The target is the L-amino acid N-acyltransferase MnaT from Alphaproteobacteria.

Target sequence: MILRQAEPRDITAILAFWNPLIRDTSVTFTTVEKTPETLAADIASRGAAFQVVEKAGAVLGFASYGAFRSGPGYAHTAEHTVILAPEARGHGVGRALMTRLEDVARTAGLHVLVAGVSGENVSAIAFHRAIGFAEVARMPEVGRKFGRWMDLVLLQKTL

Starting minibinder sequence: SNSKDDDIDDGGLSRERFIAGIEKMIRMVIRELAEHKRNGTGSPQEIRDLKELLRKLKRALRRAQ

Folding the sequences together gives this model.
């Protein structure tokens, strides 16, 4: 199992497991699928803040962070995304990937990571709690997808 | 799930930052292709995918400028 910064060759695999979640599930409020171009720009822009996990040449997931909120007062808080390929779930891959991302964030001088998780995504809430995030808010009905309202759960961890 | 689990994740890149990101990725792809050629690495499919990505990035750059 290899943890490393994302590279151009990873784009096809990341789209392959990310876009079905965007299109078909409520685990994310995102409704617009990623394109090779938008993902490419994001990977280039985030650099070390975009990490992948691979095993035997297969990309099993990614974790990345970006700005939590604009303004110099928020510069030490980031929010992150972690997405696993379906075959990677349940093997400690998510924990390893997040440990790597947290180390990168700490080295970059970040103080807090924030996760915004769909209230319908019980497994992701449980995962974040298991790796040391604390739930700090539940915002009712701020998301909408598939014609229904969804809660946003905010969790955070001090690095 | 993603950092916000919503559509506002697109607010991370202005036009200028998107262009810079595309330009940087073009250089990264060219470097990766050159390394594969030099070292005899990369599957034929991986190389085709990288070449297709490069075409898409160049098109996106032209449209954004």
């Amino acid at each position: 199992m290899i943890l490393r910064q994302a590279e151009p060759r990873d784009i096809t695999a990341i789209l392959a497991f990310w876009n079905p979640l965007i299109r078909d599930t409520s685990v994310t409020f995102t409704t617009v699928e990623k394109t090779p171009e938008t993902l490419a720009a994001d990977i280039a822009s985030r650099g070390a803040a975009f990490q992948v996990v691979e095993k035997a040449g297969a990309v099993l997931g990614f974790a990345s962070y970006g700005a939590f909120r604009s303004g110099p007062g928020y510069a030490h808080t980031a929010e992150h995304t972690v997405i696993l390929a379906p075959e990677a779930r349940g093997h400690g891959v998510g924990r390893a990937l997040m440990t790597r991302l947290e180390d990168v964030a700490r080295t970059a001088g970040l103080h807090v990571l924030v996760a915004g998780v769909s209230g319908e995504n019980v497994s992701a809430i449980a995962f974040h709690r298991a790796i040391g995030f604390a739930e700090v808010a539940r915002m009712p009905e701020v998301g909408r997808k598939f014609g229904r309202w969804m809660d946003l759960v905010l969790l955070q961890k001090t690095l | 799930s993603n950092s916000k689990d919503d559509d506002i994740d697109d607010g991370g890149l202005s036009r200028e930052r998107f262009i810079a990101g595309i330009e940087k990725m073009i250089r990264m792809v060219i470097r990766e292709l050159a390394e594969h050629k030099r070292n005899g690495t990369g599957s034929p499919q991986e190389i085709r995918d990288l070449k297709e990505l490069l075409r898409k990035l160049k098109r996106a750059l032209r449209r954004a400028q």

All structures and binding outcomes here are computed predictions, with no measurements behind them.

What happens to binding if we change the binder's lysine 4 to arginine, phenylalanine 18 to alanine and lysine 56 to threonine? Predicted binding gets far weaker, so the starting design remains the reference, the best design so far. There, Lys4 forms a salt bridge with target Glu79, Phe18 covers target Thr38 and Ala41, and Lys56 lies against target Pro36 and Glu37. The candidate cannot be placed reliably, perhaps because the shorter side chains leave that target helix uncovered.

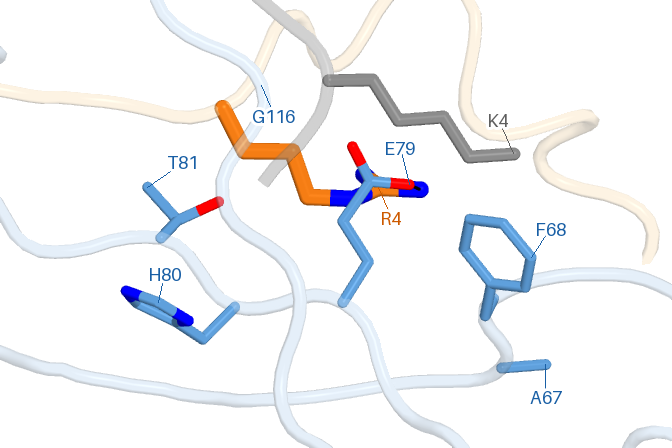
Lysine 4 to arginine, with the old side chain gray, the new one orange, and target residues including Phe68, Glu79 and Thr81 blue. The close-ups each come from a single predicted structure, whose polar contacts are dashed; the text follows the consensus of the predictions, so the two can differ.

What does changing leucine 13 to alanine and isoleucine 22 to leucine do to affinity? It raises predicted affinity, and this candidate becomes the reference. Loop position 13 gives up a faint contact with target Ala41. Leu22, in the binder's second helix, meets target Glu37 and Ala41 just as isoleucine did. The contacts do not explain the gain, though leucine generally suits helices better.

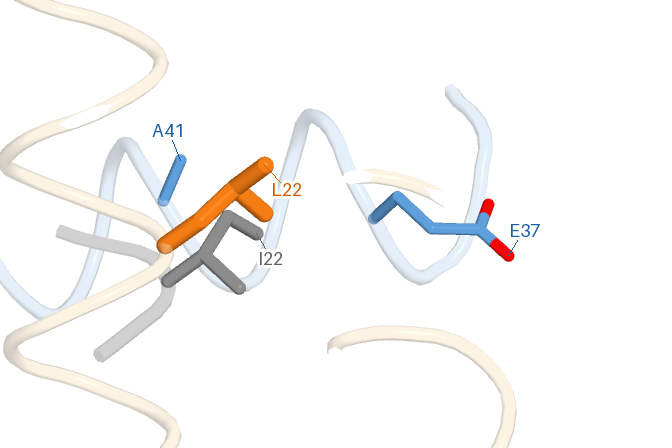
Isoleucine 22 to leucine, beside target Glu37 and Ala41.

Does changing leucine 22 to isoleucine and valine 29 to threonine undermine what the reference does well? Yes, modelled binding weakens, and neither change is kept. Ile22 retains the same target neighbours, while the more polar Thr29 only grazes target Pro8, where valine sat snugly. Binder Phe18 also loses target Thr38. Either change could be responsible.

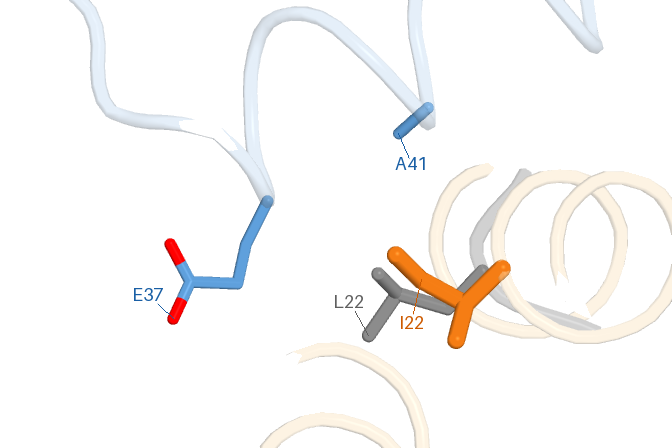
Leucine 22 to isoleucine, beside target Glu37 and Ala41.

Is the version changing serine 1 to asparagine and leucine 22 to isoleucine a better binder than the reference? No, it is predicted to be poorer. The binder's tip trades a light touch on target Gly116 for a backbone hydrogen bond to target Asn121, and position 22 keeps its partners. Ile22 recurs in this setback, suggesting that leucine fits this design better.

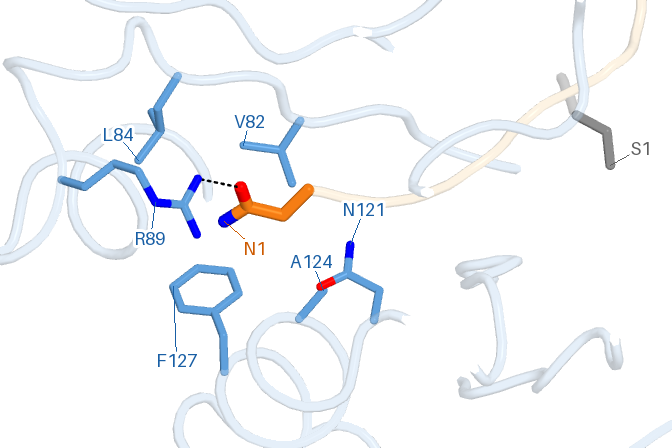
Serine 1 to asparagine, with the old binder overlaid on the new pose near target Val82 and Asn121.

Could changing asparagine 2 to arginine and lysine 4 to arginine cost the binder some grip? No, the predicted grip stays as before, and the reference stands. Arg2 still touches target Thr81 but loses the hydrogen bond, while Arg4 only skims the surface, as lysine does in the reference. This tolerance hints that the first candidate suffered at position 18 or 56.

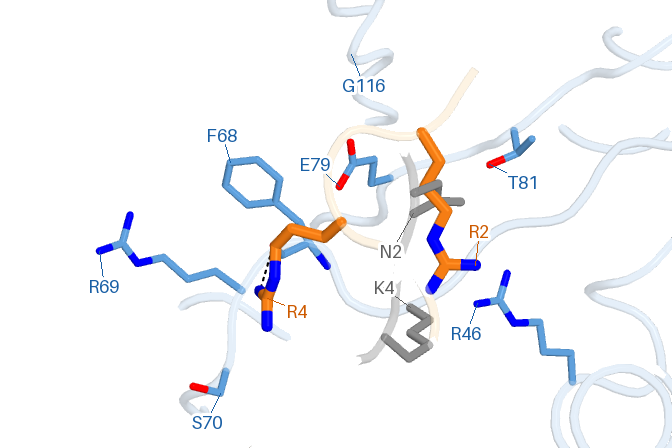
Asparagine 2 to arginine and lysine 4 to arginine, near target Phe68, Glu79 and Thr81.

What happens if we go with methionine 28 to leucine and valine 29 to leucine? Computed binding is roughly unchanged, so neither is adopted. On the second helix, Leu28 loses methionine's contact with target Ala44, while Leu29 takes over valine's place against target Pro8. That proline apparently accepts a somewhat larger nonpolar neighbour.

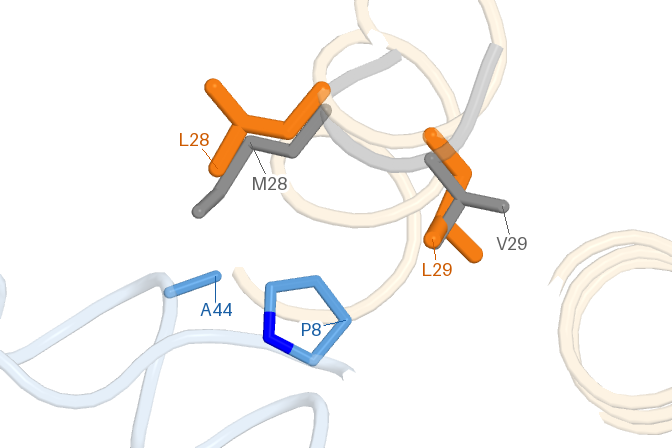
Methionine 28 to leucine and valine 29 to leucine, with target Pro8 and Ala44.

What does changing glycine 21 to tyrosine and lysine 56 to methionine do to affinity? It sharply reduces predicted affinity, leaving no dependable bound arrangement. Gly21 lies close to target Ala41 and Ala44, where a bulky ring may not fit. Methionine also removes a positive charge beside target Glu37, and the two effects cannot be separated.

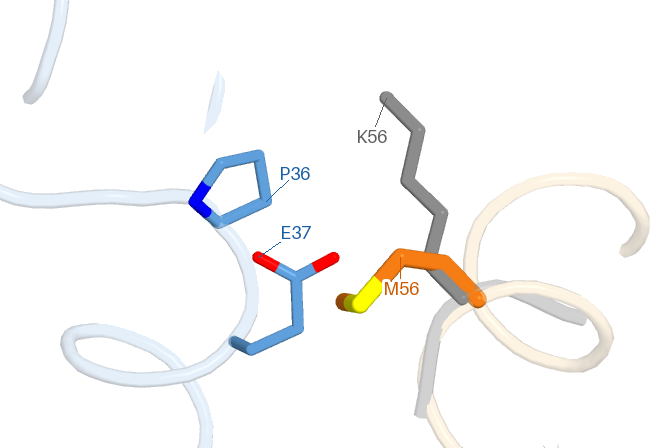
Lysine 56 to methionine, with the candidate overlaid on the earlier pose beside target Pro36 and Glu37.

Do aspartate 10 to tyrosine, alanine 13 to leucine and valine 29 to threonine undermine the reference? No, they improve its predicted binding, and all three carry forward as the new reference. In the binder's loop, previously unengaged positions now reach the target: Tyr10 brushes target Thr38 and Leu13 rests on target Ala41. The pose shifts, with Thr29 staying against target Pro8 and binder Met28 and Glu32 joining it. Broader nonpolar coverage may explain the gain, but no single change can be credited.

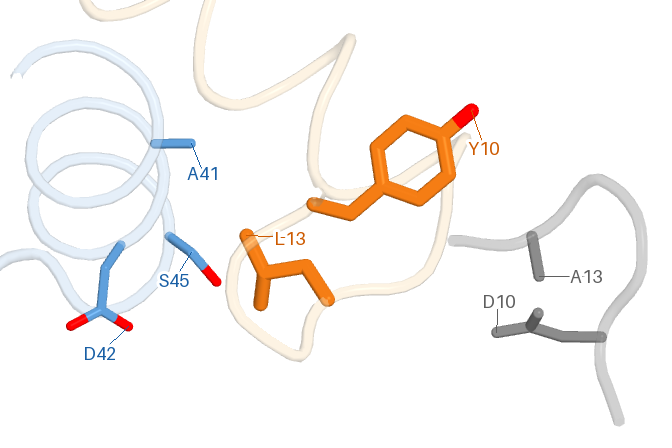
Alanine 13 to leucine and aspartate 10 to tyrosine, with the old binder overlaid on the new pose near target Ala41, Asp42 and Ser45.

Do lysine 24 to serine, methionine 25 to glutamine and leucine 50 to methionine make a better binder? No, the prediction is a far poorer one. In the reference, Lys24 hydrogen bonds to the backbone of target Ala44, Met25 nestles among target Pro8, Ala40, Ile43 and Ala44, and Leu50 meets target Pro8 and Arg9. The candidate moves elsewhere, toward target Asp24, Ser26 and Val122. Polar glutamine plausibly suits the original greasy patch badly.

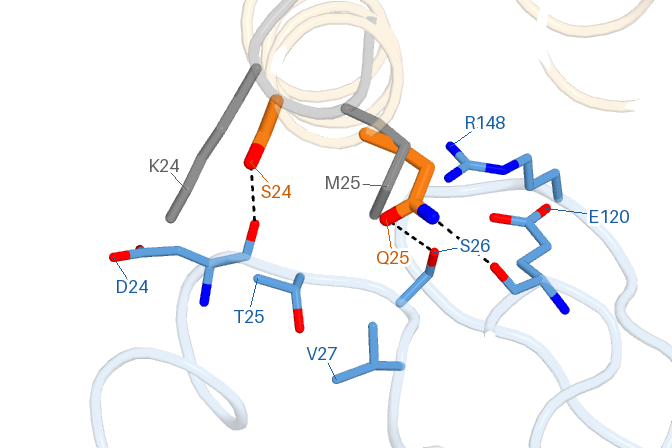
Methionine 25 to glutamine and lysine 24 to serine, with the old binder overlaid on the new pose near target Asp24, Ser26 and Glu120.

Could phenylalanine 18 to tyrosine and lysine 56 to arginine loosen the grip? No, the modelled grip holds steady, leaving the reference in place. Tyr18 keeps a ring over target Thr38 and Ala41 but loses target Glu37, which now forms a salt bridge with Arg56. Both changes preserve side-chain character, which probably explains the tolerance.

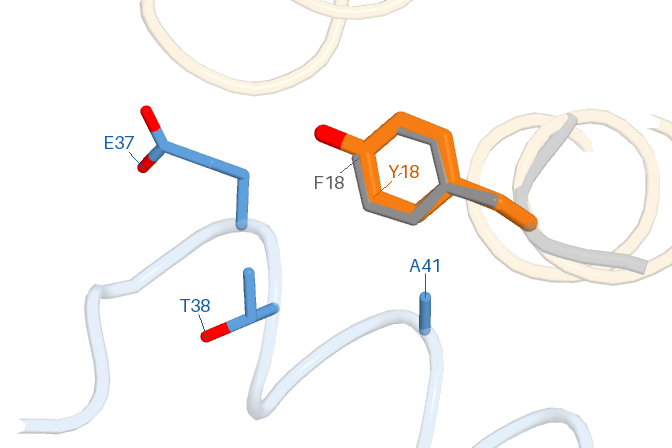
Phenylalanine 18 to tyrosine, against target Glu37, Thr38 and Ala41.

What happens with arginine 17 to aspartate, leucine 22 to isoleucine and leucine 53 to valine? Very little happens to predicted binding, and the reference stays. Asp17 drops a marginal contact with target Ser45, Ile22 adds target Ala41, and Val53 keeps target Ile11 but no longer reaches target Pro8. Binder Lys24 also loses its hydrogen bond. Gains and losses may cancel, so isoleucine at 22 need not always bring a setback.

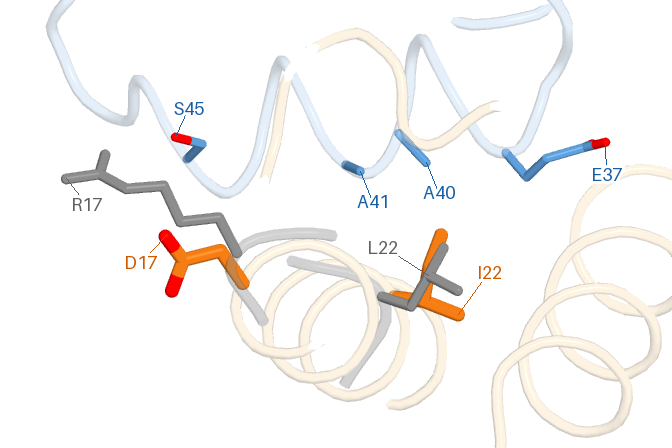
Leucine 22 to isoleucine and arginine 17 to aspartate, near target Glu37, Ala41 and Ser45.

What do glutamate 32 to arginine, leucine 50 to glutamine and alanine 60 to isoleucine do to affinity? They greatly reduce computed affinity. Position 32 swaps its salt bridge from target Arg9 to target Glu7, with a like charge nearby either way. Ile60 keeps alanine's contact with target Glu37. Gln50, on the third helix, lets go of target Pro8 and Arg9, making lost nonpolar packing a plausible cause.

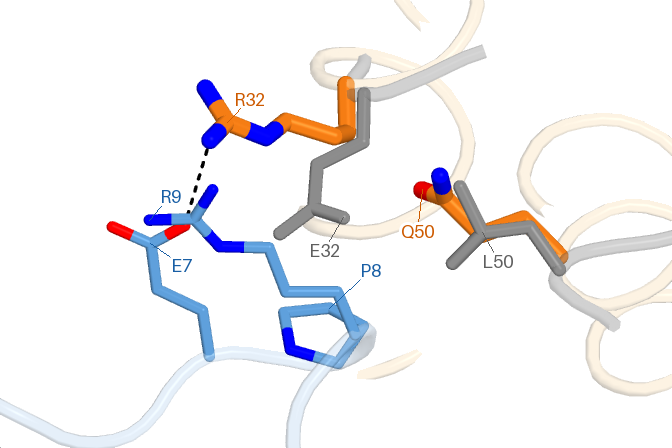
Glutamate 32 to arginine and leucine 50 to glutamine, near target Glu7, Pro8 and Arg9.

Does changing aspartate 9 to leucine and leucine 57 to tyrosine undermine the reference? No, the candidate is predicted to keep pace, without replacing it. Leu9 touches target Thr38 more lightly than aspartate did, while Tyr57 extends from target Ala40 to Pro36 and Glu37. Losses elsewhere, including binder Glu32's salt bridge, may offset the ring's wider reach.

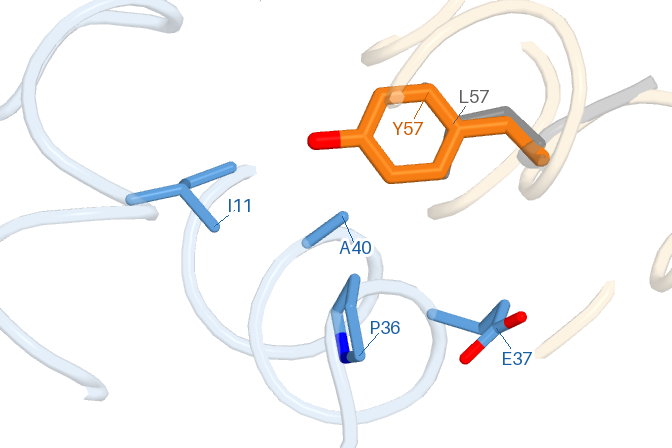
Leucine 57 to tyrosine, among target Ile11, Pro36, Glu37 and Ala40.

Is the version changing aspartate 9 to leucine, glycine 21 to proline and methionine 25 to tyrosine a better binder? No, it is predicted to be much poorer, and its placement is uncertain. Leu9 was just tolerated, which points toward the other changes. Proline may distort the second helix beside target Ala41 and Ala44, and tyrosine may be too bulky for methionine's niche.

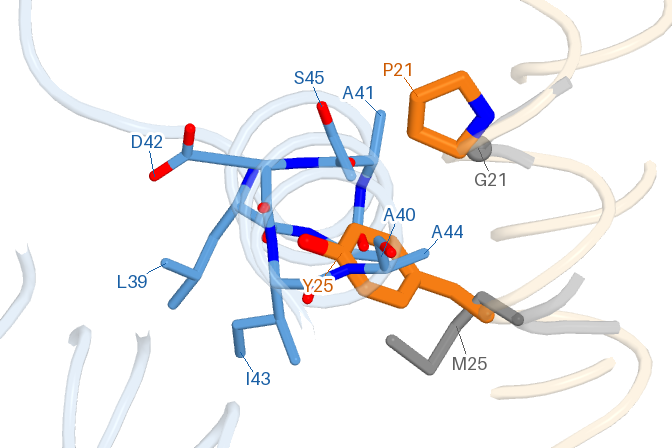
Methionine 25 to tyrosine and glycine 21 to proline, overlaid on the earlier pose near target Ala40, Ala41, Ile43 and Ala44.

Could lysine 24 to tryptophan and methionine 25 to isoleucine cost some grip? Yes, the predicted grip loosens. Trp24 still leans on target Ala44 but lacks the backbone hydrogen bond. Ile25 keeps target Pro8 and Ala40 while losing Ile43 and Ala44, suggesting that this patch rewards reach as well as nonpolar character.

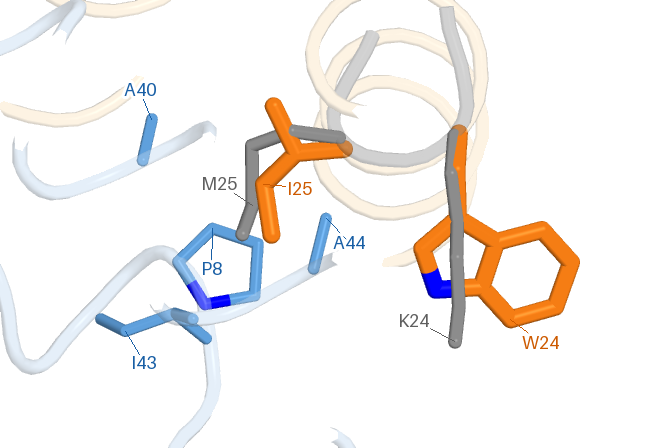
Methionine 25 to isoleucine and lysine 24 to tryptophan, with target Pro8, Ala40, Ile43 and Ala44.

What happens if we go with leucine 22 to histidine and lysine 56 to arginine? Modelled binding gets far weaker. His22 adds target Ala41 and Arg56 forms a salt bridge with target Glu37, but binder Phe18 loses target Glu37 and Thr38, and Lys24 loses its hydrogen bond. Since Arg56 was tolerated earlier, histidine's polar ring is the likelier disturbance.

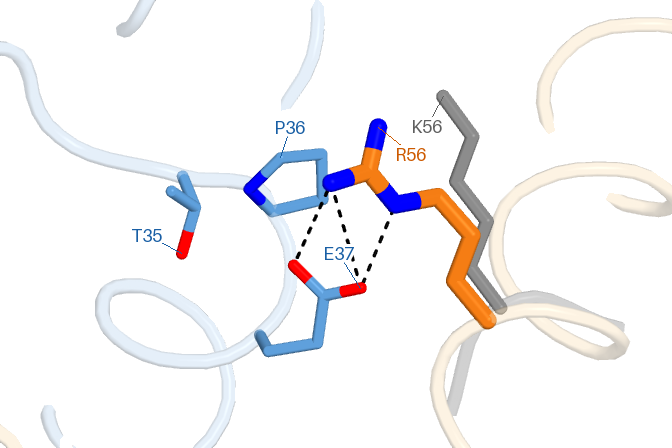
Lysine 56 to arginine, beside target Thr35, Pro36 and Glu37.

What do leucine 50 to tyrosine, leucine 57 to phenylalanine and alanine 60 to leucine do to affinity? They reduce expected affinity steeply, and no trustworthy complex emerges. In the reference, Leu50 faces target Pro8 and Arg9, Leu57 target Ala40, and Ala60 target Glu37. Enlarging all three may crowd the third helix off that surface.

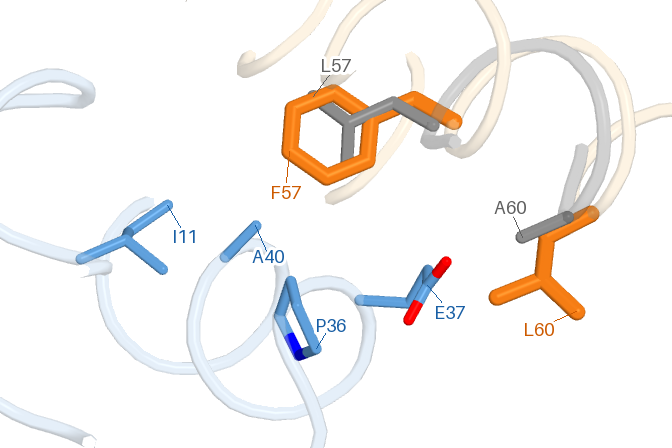
Leucine 57 to phenylalanine and alanine 60 to leucine, overlaid on the earlier pose near target Pro36, Glu37 and Ala40.

Do tyrosine 10 to glutamine, leucine 13 to alanine and aspartate 49 to leucine undermine the reference? Yes, predicted binding weakens. Gln10 and Ala13 lose touch with target Thr38 and Ala41, and the pose shifts, while position 49 stays at the fringe of target Thr12. The loop's larger side chains may help together, since Ala13 was part of an earlier improvement.

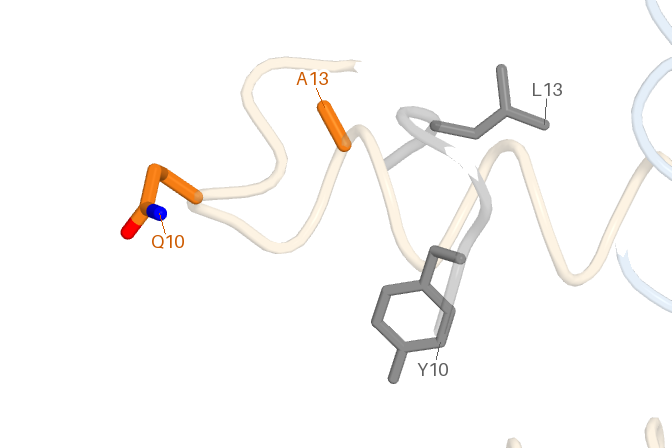
Leucine 13 to alanine and tyrosine 10 to glutamine, with the old binder overlaid on the new pose.

Which design comes out best overall? The eighth candidate, whose predicted binding is far better than that of the starting design. Its net changes are aspartate 10 to tyrosine, isoleucine 22 to leucine and valine 29 to threonine.

Final sequence: SNSKDDDIDYGGLSRERFIAGLEKMIRMTIRELAEHKRNGTGSPQEIRDLKELLRKLKRALRRAQ

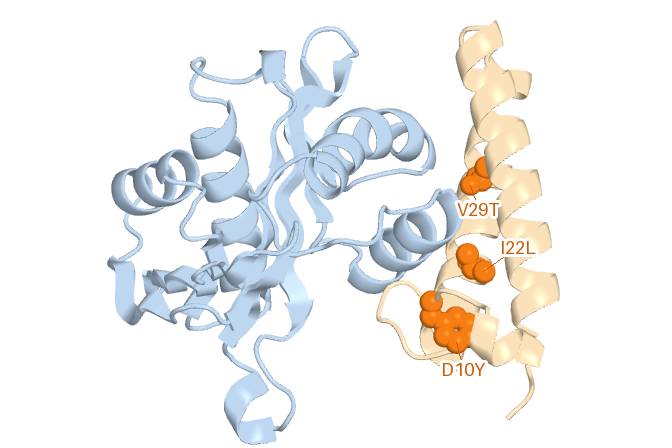
The whole final complex, with the target pale blue, the binder pale orange and side chains that differ from the start as orange spheres.

What does this target want from a binder? The predictions favor two helices and a loop covering the target's helical surface at Pro8, Arg9 and Ile11 and from Pro36 to Ala44. On the binder's second helix, they favor long, flexible, nonpolar Met25, an aromatic ring at 18, leucine at 22 and tiny Gly21, with Lys24 able to reach the target backbone. On the third, they favor aliphatic side chains at 50 and 53 and a positive charge at 56, near target Glu37. Tyr10 and Leu13 appear to extend the interface together, while positions 2, 4, 9, 28 and 57 tolerate some variation.

The predictions disfavor polar replacements at binder positions 22, 25 and 50, bulk or proline at 21, a ring at 25, trimming 18 and 56 together, and enlarging several third-helix side chains at once. Because every candidate combines changes, each single-position preference remains an inference.